# Recognition of a Nocardia alpha/beta hydrolase by an antibody Fv

The target is an alpha/beta hydrolase from Nocardia, possibly just one domain of it.

Target sequence (residues written without a prefix): MTSTPARCRVAELRLRAAVAGRRARVYWPGPTGPPRPLLMLFDIGNPSGAAEFDDLSRTLSATGDFIVFAVRYDLRPEQRQAIESDATRALEWAADHAAELDADSARLLIGGRGAGGALATAVRRMAREQGWPPILRQLMIPTF

Starting Fv (heavy chain H: and light chain L:, each numbered sequentially): VH: EVQLVQSGAEVKKPGESLKISCKGSGYTSTRDAIHWVRQAPGQRLEWMGSIFLDSGTEAYNQKFKDRFVFSLDTSVSTAYLQISSLKAEDTAVYYCARSHRFKMDYWGQGTTVTVSS VL: DIQMTQSPSSVSASVGDRVTITCSASQGIYKRLNWYQQKPGKAPKLLIYHASTLQSGVPSRFSGSGSGTDFTLTISSLQPEDFATYYCQYMRALIVTFGGGTKLEIK

Predicted structure:
Amino acid sequence: MTSTPARCRVAELRLRAAVAGRRARVYWPGPTGPPRPLLMLFDIGNPSGAAEFDDLSRTLSATGDFIVFAVRYDLRPEQRQAIESDATRALEWAADHAAELDADSARLLIGGRGAGGALATAVRRMAREQGWPPILRQLMIPTF
Amino acid sequence: EVQLVQSGAEVKKPGESLKISCKGSGYTSTRDAIHWVRQAPGQRLEWMGSIFLDSGTEAYNQKFKDRFVFSLDTSVSTAYLQISSLKAEDTAVYYCARSHRFKMDYWGQGTTVTVSS
Amino acid sequence: DIQMTQSPSSVSASVGDRVTITCSASQGIYKRLNWYQQKPGKAPKLLIYHASTLQSGVPSRFSGSGSGTDFTLTISSLQPEDFATYYCQYMRALIVTFGGGTKLEIK
């Protein structure tokens, strides 16, 4: 076990997806407790960025004391609309299964790094237009 | 009543693959899942992961994220565990179990897998 | 990760004895703990869920208690069919962890 403060419990999920982003990771901070807020965290980039996204996810979970539901997509401009649809379904799955994730469905947050931030904005807009799930806030992820 | 019936015992050589079935009945909840649990000879129960019945979403224990694949065929109410590139340490009894409201209340009878040269 | 530690690893007892088995979690888990019985060559059978709730069809001589980190399974008057291995289990938030088991043997 690493000595870093980002010692999170991690689970891997394989979601249904039309084109990409089938894999997701869920990060839980330290001791269990009442249900926590859930952050849907998106990233878009080449495969070499996966380790940095894992580190970011662990750090956000630990410092924010929330569950991070992290999904990473490959950069494929021709698939942008399908990626937005897949990401919206990932949000919907997380909302539907909030109890199974030990998450508080009333406190869903959304965010992303770089192009993932734009994806988070698009997903939030779609959820608002559909009327579900409610998203409490979008977090701005600073550049490193 | 929920029943889970697993496929029969398998004897395999290293490098081969296999697919264990778990046929169930009586599923009612969208949050129910089928879990896979293995038990090597003389060892504790070890959770491998699960598959959600409403969506087919697969969740894996990190130890089992490679070589192990869960799947679901709703048309025949059957969950599957596929193991590829078998190793001797895969010798174990493999159980499927249904979870409901955070407890595994129904278990299959187990499938004994022996991997030997 | 949440670790589950059972003790003792084995216990010898006679029919009619009162037996207590303990399970400790590495973190507070409230009452999110289940107990299972496994006889040789058989699948585990759920005995107790949510720390203290007896599963339907399980004899009343079985009871569970505890909250937080320390939990016990008690068999008030041991019967011949109770000689088995007992497992505690944490199950929540896509985490399923079994304890190492406690083997209950005839003395």
């Amino acid at each position: 076990m690493t000595s870093t403060p980002a010692r999170c419990r991690v689970a891997e999920l394989r979601l249904r997806a039309a084109v990409a982003g089938r894999r997701a990771r869920v990060y839980w901070p330290g001791p269990t407790g009442p249900p926590r807020p859930l952050l849907m965290l998106f990233d878009i980039g080449n495969p070499s960025g996966a380790a940095e996204f894992d580190d970011l996810s662990r750090t956000l979970s630990a410092t924010g004391d929330f569950i991070v539901f992290a999904v990473r997509y490959d950069l494929r401009p021709e698939q942008r609309q399908a990626i937005e649809s897949d990401a919206t379904r990932a949000l919907e799955w997380a909302a539907d299964h909030a109890a199974e994730l030990d998450a508080d469905s009333a406190r869903l947050l959304i965010g992303g790094r770089g192009a993932g931030g734009a994806l988070a904005t698009a997903v939030r807009r779609m959820a608002r237009e559909q009327g579900w799930p409610p998203i409490l806030r979008q977090l701005m992820i600073p550049t490193f | 009543e929920v029943q889970l019936v697993q496929s029969g015992a398998e004897v395999k050589k290293p490098g081969e693959s296999l697919k264990i079935s778990c046929k169930g009945s009586g599923y009612t909840s969208t949050r129910d899942a089928i879990h896979w649990v293995r038990q090597a000879p003389g060892q504790r129960l070890e959770w491998m992961g699960s598959i959600f019945l409403d969506s087919g979403t697969e969740a894996y224990n990190q130890k089992f994220k490679d070589r192990f694949v869960f799947s679901l065929d709703t048309s025949v109410s059957t969950a599957y565990l596929q193991i590829s590139s078998l190793k001797a340490e895969d010798t174990a009894v493999y159980y499927c179990a249904r979870s409901h409201r955070f407890k595994m209340d129904y278990w299959g009878q187990g499938t004994t897998v022996t991997v030997s040269s | 990760d949440i670790q589950m530690t059972q003790s003792p690893s084995s216990v010898s007892a006679s029919v009619g004895d009162r037996v207590t088995i303990t399970c400790s979690a590495s973190q507070g888990i409230y009452k999110r703990l289940n107990w299972y019985q496994q006889k040789p060559g058989k699948a585990p059978k759920l005995l107790i869920y949510h720390a203290s709730t007896l599963q339907s069809g399980v004899p009343s001589r079985f009871s569970g208690s505890g909250s937080g980190t320390d939990f016990t399974l008690t068999i008030s008057s041991l019967q011949p069919e109770d000689f088995a291995t007992y497992y505690c289990q944490y199950m929540r938030a896509l985490i399923v962890t079994f304890g190492g088991g406690t083997k209950l043997e005839i003395k």

All structures and binding changes described here are computational predictions, not experimental observations.

## CDR-L3 and CDR-H1

Step 1 is L:A93D. In the starting design, the first incumbent, this CDR-L3 alanine rests against W28 and makes backbone hydrogen bonds with R9 and E100. Predicted binding deteriorates sharply. The mutant has no reliable docked position, so the reason must be inferred: a carboxylate probably suits neither the aromatic surface of W28 nor the nearby acids E100 and D102.

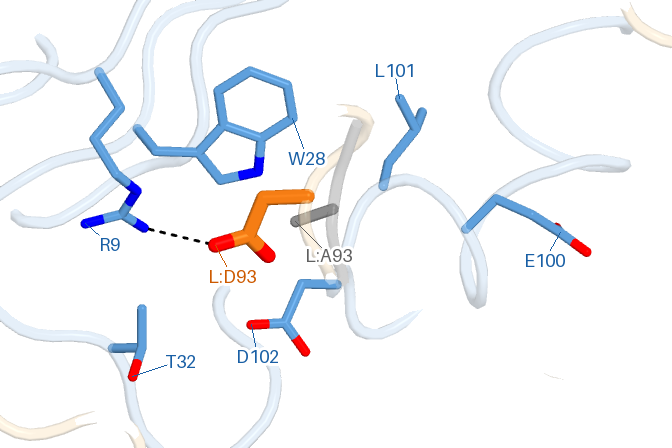
L:A93D near R9, W28, E100 and D102, with the old side chain gray, the new one orange and target residues blue. The close-ups each come from a single predicted structure, whose polar contacts are dashed; some don't hold up in repeat predictions, and the text doesn't count them.

Step 2 combines H:T30K + H:R31S + L:I95L. In CDR-H1, H:T30 has no lasting contact and H:R31 forms a salt bridge with E100, while L:I95 in CDR-L3 lies against R9. The combination is expected to leave the binder holding the target far less tightly. Again the placement is uncertain. Removing a positive charge that faces an acidic helix is a plausible cause, but the mutations cannot be judged separately.

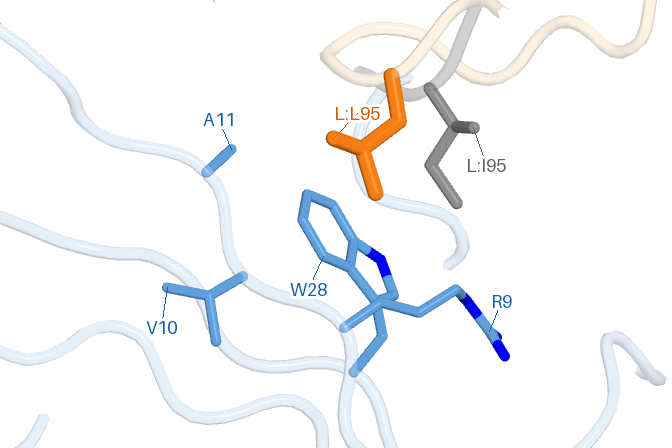
L:I95L with target residues R9, V10, A11 and W28.

## CDR-H2 and the light-chain loops

Step 3 makes H:R31K + H:T57S + H:E58Y. H:R31 pairs with E100. In CDR-H2, H:T57 touches L13, L15 and W93 and hydrogen-bonds to W93, while H:E58 lies against R14 and bonds to it backbone to backbone. The prediction classes this mutant as affinity-enhancing, and it becomes the incumbent.

H:K31 moves the salt bridge to D96, bonds to that residue's backbone and still touches E100. H:S57 gives up L13 but keeps the W93 bond and adds one to the backbone of R16. H:Y58 preserves the backbone pairing and lies against both R14 and R16. A smaller hydroxyl residue may let CDR-H2 settle better along the target strand, though any of the mutations could be responsible.

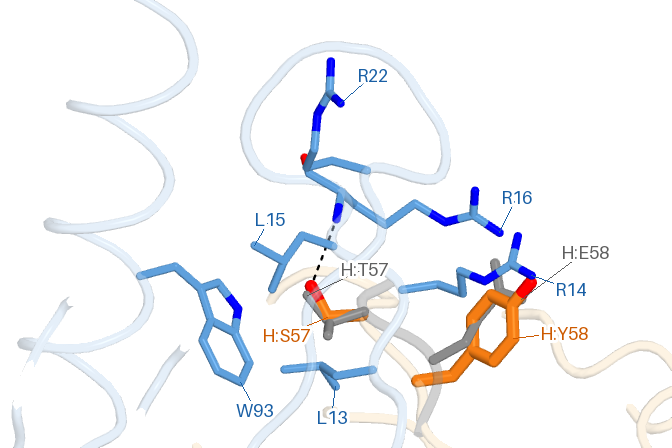
H:T57S + H:E58Y beside L13, R14, L15, R16 and W93.

Step 4 introduces H:G56D + L:G28D + L:R92F. H:G56 only grazes R16, and L:G28 in CDR-L1 pairs with the backbone of T32. L:R92 in CDR-L3 contacts W28 and T32, bonds to the backbone of P29 and forms a salt bridge with D102, although it sits near the like-charged R36. The predicted call is a large reduction in binding. No dependable complex emerges. The glycines may allow backbone shapes that aspartate disfavors, or a rigid ring may fit poorly where the flexible arginine lay.

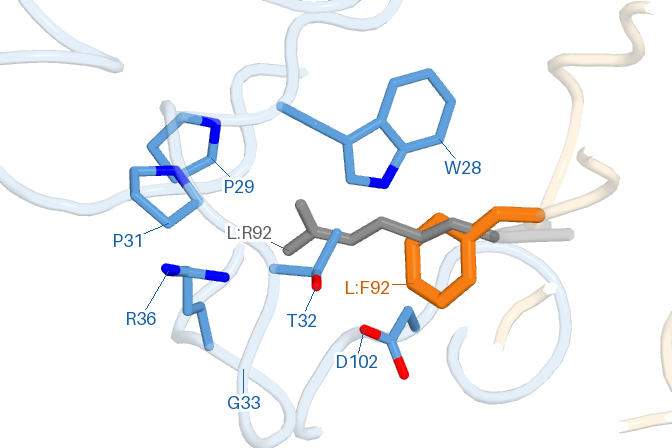
L:R92F among W28, P29, T32, R36 and D102.

Step 5 is H:D54E + H:Y58S + L:G28I. H:D54 in CDR-H2 touches and hydrogen-bonds to H97, close to the like-charged D96. H:Y58 covers R14 and R16, and L:G28 bonds to T32. Computed binding falls far below that of the incumbent.

H:E54 makes no persistent contact, H:S58 retains only the backbone pairing with R14, and L:I28 merely brushes T32. H:S57 also loses its bond to R16. The decline probably reflects several anchors loosening together. Even the conservative extension from aspartate to glutamate can carry a carboxylate past its partner.

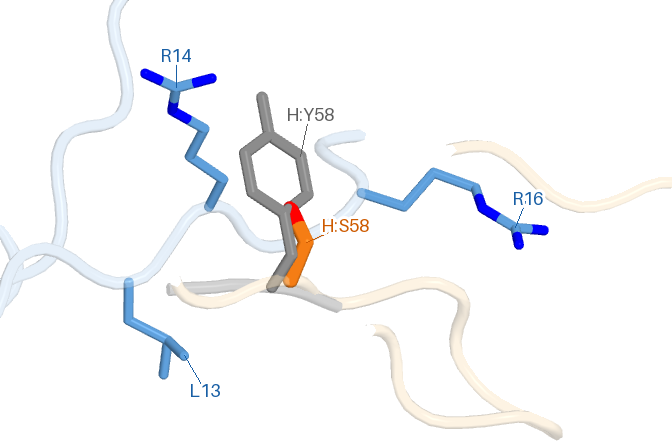
H:Y58S next to L13, R14 and R16.

Step 6 applies L:A93D to the current incumbent, in which the alanine nestles against W28 and L101. The mutation is again predicted to leave the binder gripping far less tightly. This time a structure offers clues: the aspartate loses those nonpolar contacts and only skims E100, and the neighboring L:R92 loses its bond to P29. With the same mutation tested alone in two backgrounds, the likely explanation is that this nonpolar site, rimmed by acids, does not accommodate a negative charge.

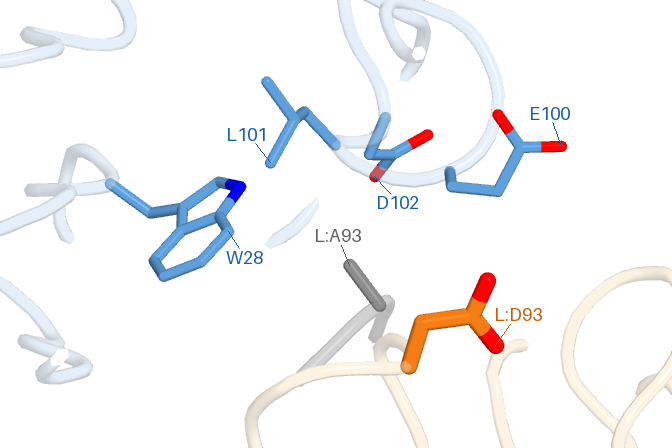
L:A93D beside W28, E100, L101 and D102.

Step 7 combines H:S57H + H:Y58L + L:I29V. H:S57 touches L15 and W93 and bonds to W93 and the R16 backbone. H:Y58 lies against R14 and R16, and L:I29 in CDR-L1 hardly reaches T32. The mutant is classed as affinity-reducing in the prediction.

H:H57 gains contact with L13 and keeps the R16 bond, but loses the hydrogen bond to W93. H:L58 holds R14 without reaching R16, and L:V29 remains marginal. Extra packing at H:57 apparently does not compensate for what the combination gives up.

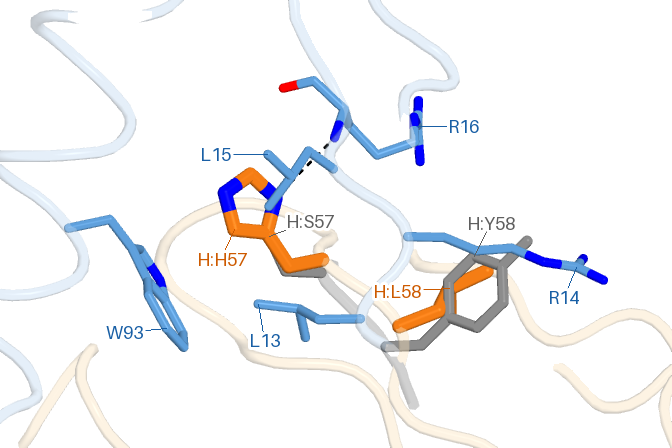
H:S57H + H:Y58L with L13, R14, L15, R16 and W93.

Step 8 makes L:Y30F + L:Y90S + L:A93G. L:Y30 in CDR-L1 lies along T32, G33 and P34. In CDR-L3, L:Y90 hydrogen-bonds to T32, and L:A93 touches W28 and L101. The computed verdict is much weaker binding, and the binder's position becomes uncertain. Each mutation removes something: a hydroxyl, an aromatic ring or a methyl group. Together they may leave the light-chain loops underpacked and too flexible.

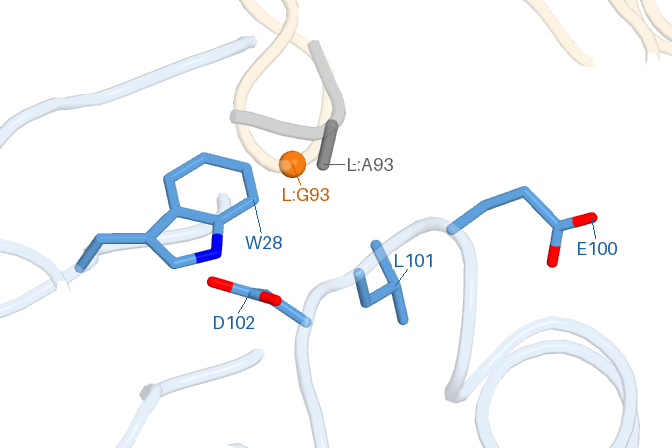
L:A93G near W28, E100, L101 and D102.

## CDR-H1 and the strand from R9 to L15

Step 9 is H:A33L, at a CDR-H1 position with no regular target contact. Predicted binding improves over the incumbent, and the leucine is carried forward. It makes no regular contact either, and the only gain is a further hydrogen bond from H:Y58 to R14. The contacts do not really explain the result, although the larger side chain might support the neighboring loops.

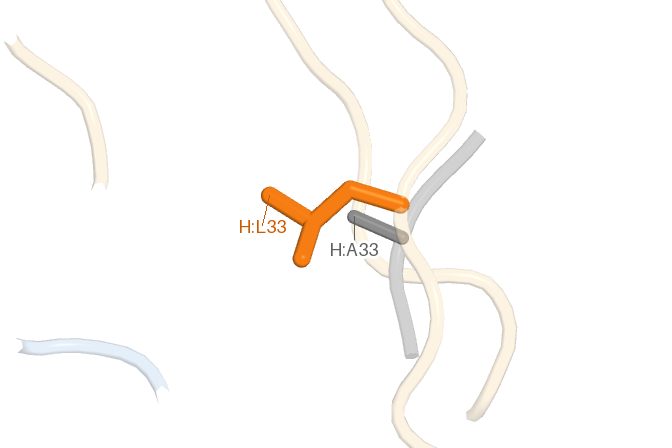
H:A33L, with no target residue close enough to be drawn.

Step 10 introduces H:Y58D + L:R92G + L:I95L. H:Y58 packs against R14 and hydrogen-bonds to it. L:R92 engages W28, P29 and T32 and pairs with D102, while L:I95 touches R9 and W28. The set is expected to leave the binder holding the target more tightly, and it becomes the incumbent.

H:D58 keeps the backbone pairing and forms a salt bridge with R14. L:L95 extends its contacts to V10 and A11, whereas L:G92 has no sustained contact. Elsewhere, H:L33 now touches E100 and H:R101 in CDR-H3 touches A99. Charge pairing and broader nonpolar packing are plausible contributors, though neither is isolated. The arginine at L:92 is evidently dispensable in this setting despite its many contacts, and the loss predicted in step 2 cannot mean that L:I95L is always harmful.

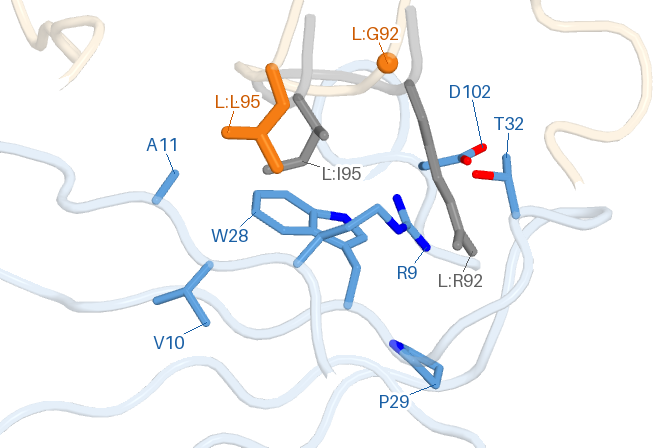
L:I95L + L:R92G with R9, V10, A11, W28, T32 and D102.

Step 11 is H:D58L, replacing the aspartate that meets R14 through both backbone and charge. The prediction labels this mutant affinity-reducing. Leucine keeps the backbone bond and packs against R14, but cannot form the salt bridge. H:L33 and H:R101 also lose contacts around A99 and E100. Because the mutation stands alone, it shows that aspartate is favored over leucine here, probably because it complements the arginine's charge.

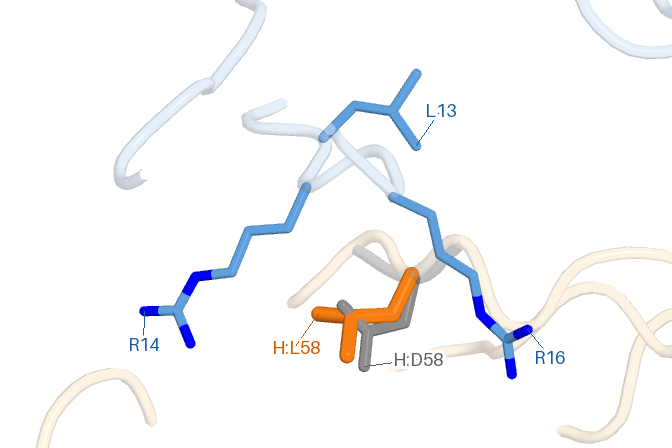
H:D58L beside L13, R14 and R16.

## The surfaces around W28 and W93

Step 12 combines L:G28I + L:Y30F + L:L94V. L:G28 bonds to the T32 backbone, L:Y30 covers T32 through P34, and L:L94 in CDR-L3 packs against W28 and L101. The predicted call is a severe loss of binding. No trustworthy arrangement is found. Valine may be too short for the nonpolar patch, but both CDR-L1 mutations also appeared in earlier combinations that fared poorly, so the cause stays open.

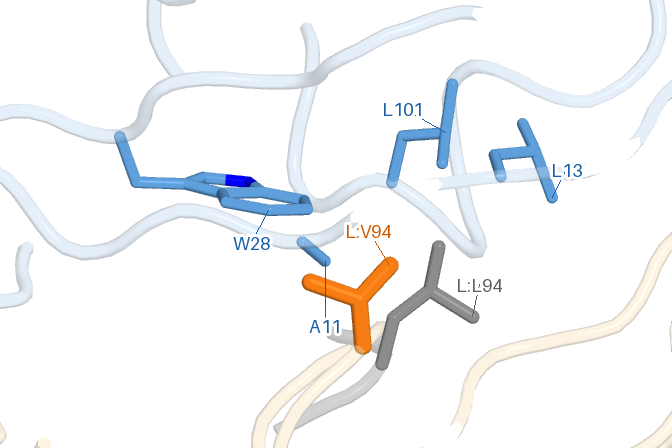
L:L94V laid onto the earlier design's pose, with A11, L13, W28 and L101.

Step 13 makes H:L33A + H:S55D + L:A93E. H:L33 touches E100, H:S55 in CDR-H2 hydrogen-bonds to W93, and L:A93 sits against W28 and L101. Modelled binding deteriorates greatly versus the incumbent, and the docking is unreliable. An acid at L:93 is a natural suspect after steps 1 and 6. However, this set also undoes step 9 and places another negative charge next to H:D54.

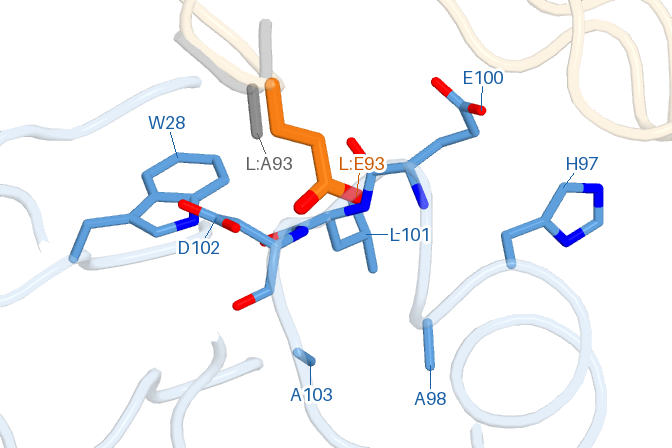
L:A93E laid onto the earlier design's pose, near W28, E100, L101 and D102.

Step 14 is H:S55V alone, at the serine that bonds to W93. The mutation is predicted to leave the binder attached less tightly. Valine only brushes R16 and W93, and H:R101 loses its packing on A99 and its backbone bond with E100. The likely lesson is that the hydroxyl matters: a tryptophan offers a polar NH as well as a nonpolar face, and valine cannot accept a hydrogen bond from it.

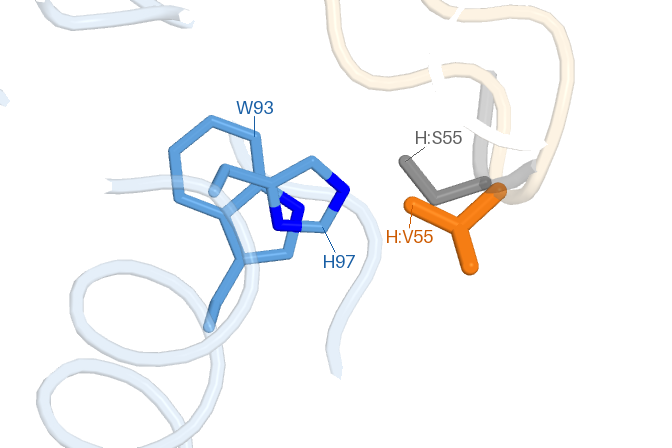
H:S55V next to W93 and H97.

Step 15 introduces H:K31F + H:S57V + H:D58E. H:K31 touches D96 and H97 and forms a salt bridge with D96. H:S57 bonds to W93 and the R16 backbone, and H:D58 pairs with R14. The computed classification is affinity-reducing.

H:F31 merely rests on D96, and H:V57 packs against L13, L15 and W93 without serine's hydrogen bonds. H:E58 keeps the backbone pairing but lies against R14 without a salt bridge, as the starting glutamate did. Trading directed polar interactions for packing seems unfavorable, though the individual costs are unknown.

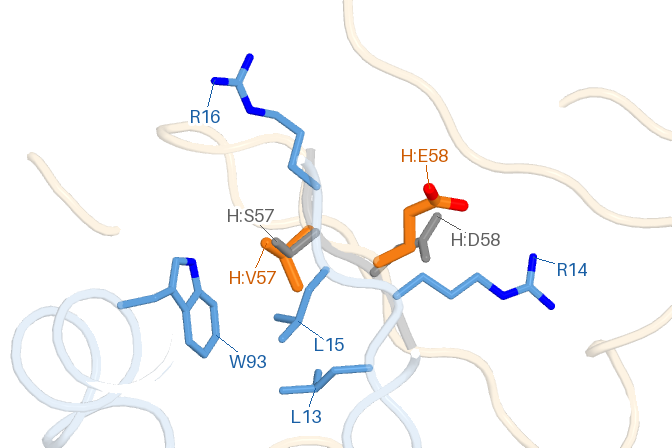
H:S57V + H:D58E among L13, R14, L15, R16 and W93.

Step 16 is H:G56V, at the CDR-H2 glycine that just reaches R16. The predicted call is reduced binding. Valine touches R16 no more firmly. Hydrogen bonds appear from H:Q62 to E12 and from L:Q27 to R9, while H:L33 and H:R101 lose contacts around A99 and E100. The local contacts give no clear explanation, but a branched side chain may strain a turn that suits glycine.

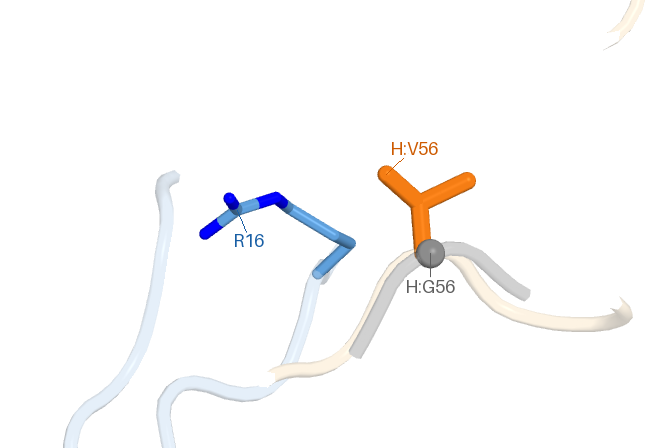
H:G56V beside R16.

## The interface as a whole

The best design is the incumbent from step 10, which differs from the start by H:R31K + H:A33L + H:T57S + H:E58D + L:R92G + L:I95L. It is predicted to bind far better than the starting Fv, and its interface is modelled with confidence.

Final sequence: VH: EVQLVQSGAEVKKPGESLKISCKGSGYTSTKDLIHWVRQAPGQRLEWMGSIFLDSGSDAYNQKFKDRFVFSLDTSVSTAYLQISSLKAEDTAVYYCARSHRFKMDYWGQGTTVTVSS VL: DIQMTQSPSSVSASVGDRVTITCSASQGIYKRLNWYQQKPGKAPKLLIYHASTLQSGVPSRFSGSGSGTDFTLTISSLQPEDFATYYCQYMGALLVTFGGGTKLEIK

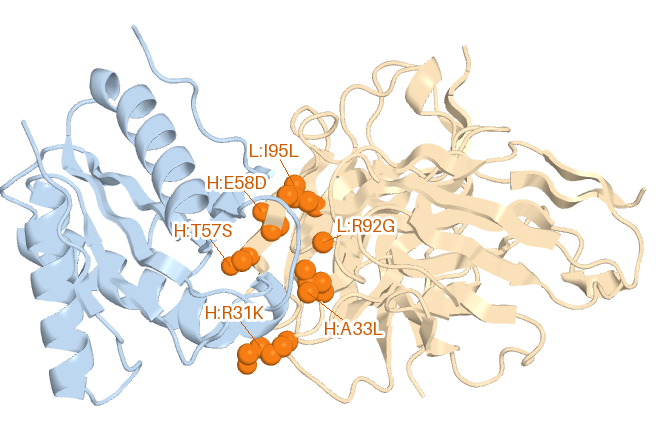
The whole final complex, with the target pale blue, the binder pale orange and the side chains that differ from the start as orange spheres.

Along the target strand and W93, the predictions favor small polar residues in CDR-H2. Aspartate at H:58 adds a salt bridge to its backbone pairing with R14, serines at H:55 and H:57 bond to W93, and glycine is preferred at H:56. At the acidic helix, they favor lysine at H:31 facing D96, aspartate at H:54 facing H97, and leucine at H:33. H:F52, H:R101 and H:F102 also contact this region, and L:R32 pairs with D102, but these positions are untested.

Around W28 and L101, the predictions favor nonpolar side chains: alanine at L:93 and leucines at L:94 and L:95, with glycine accepted at L:92. L:G28, L:Y30 and L:Y90 hold the loop around T32. Apart from L:93, these light-chain preferences rest on combined mutations. The clearest things to avoid are an acid at L:93, a branched residue at H:56, and nonpolar replacements for the side chains that bond to W93 and R14.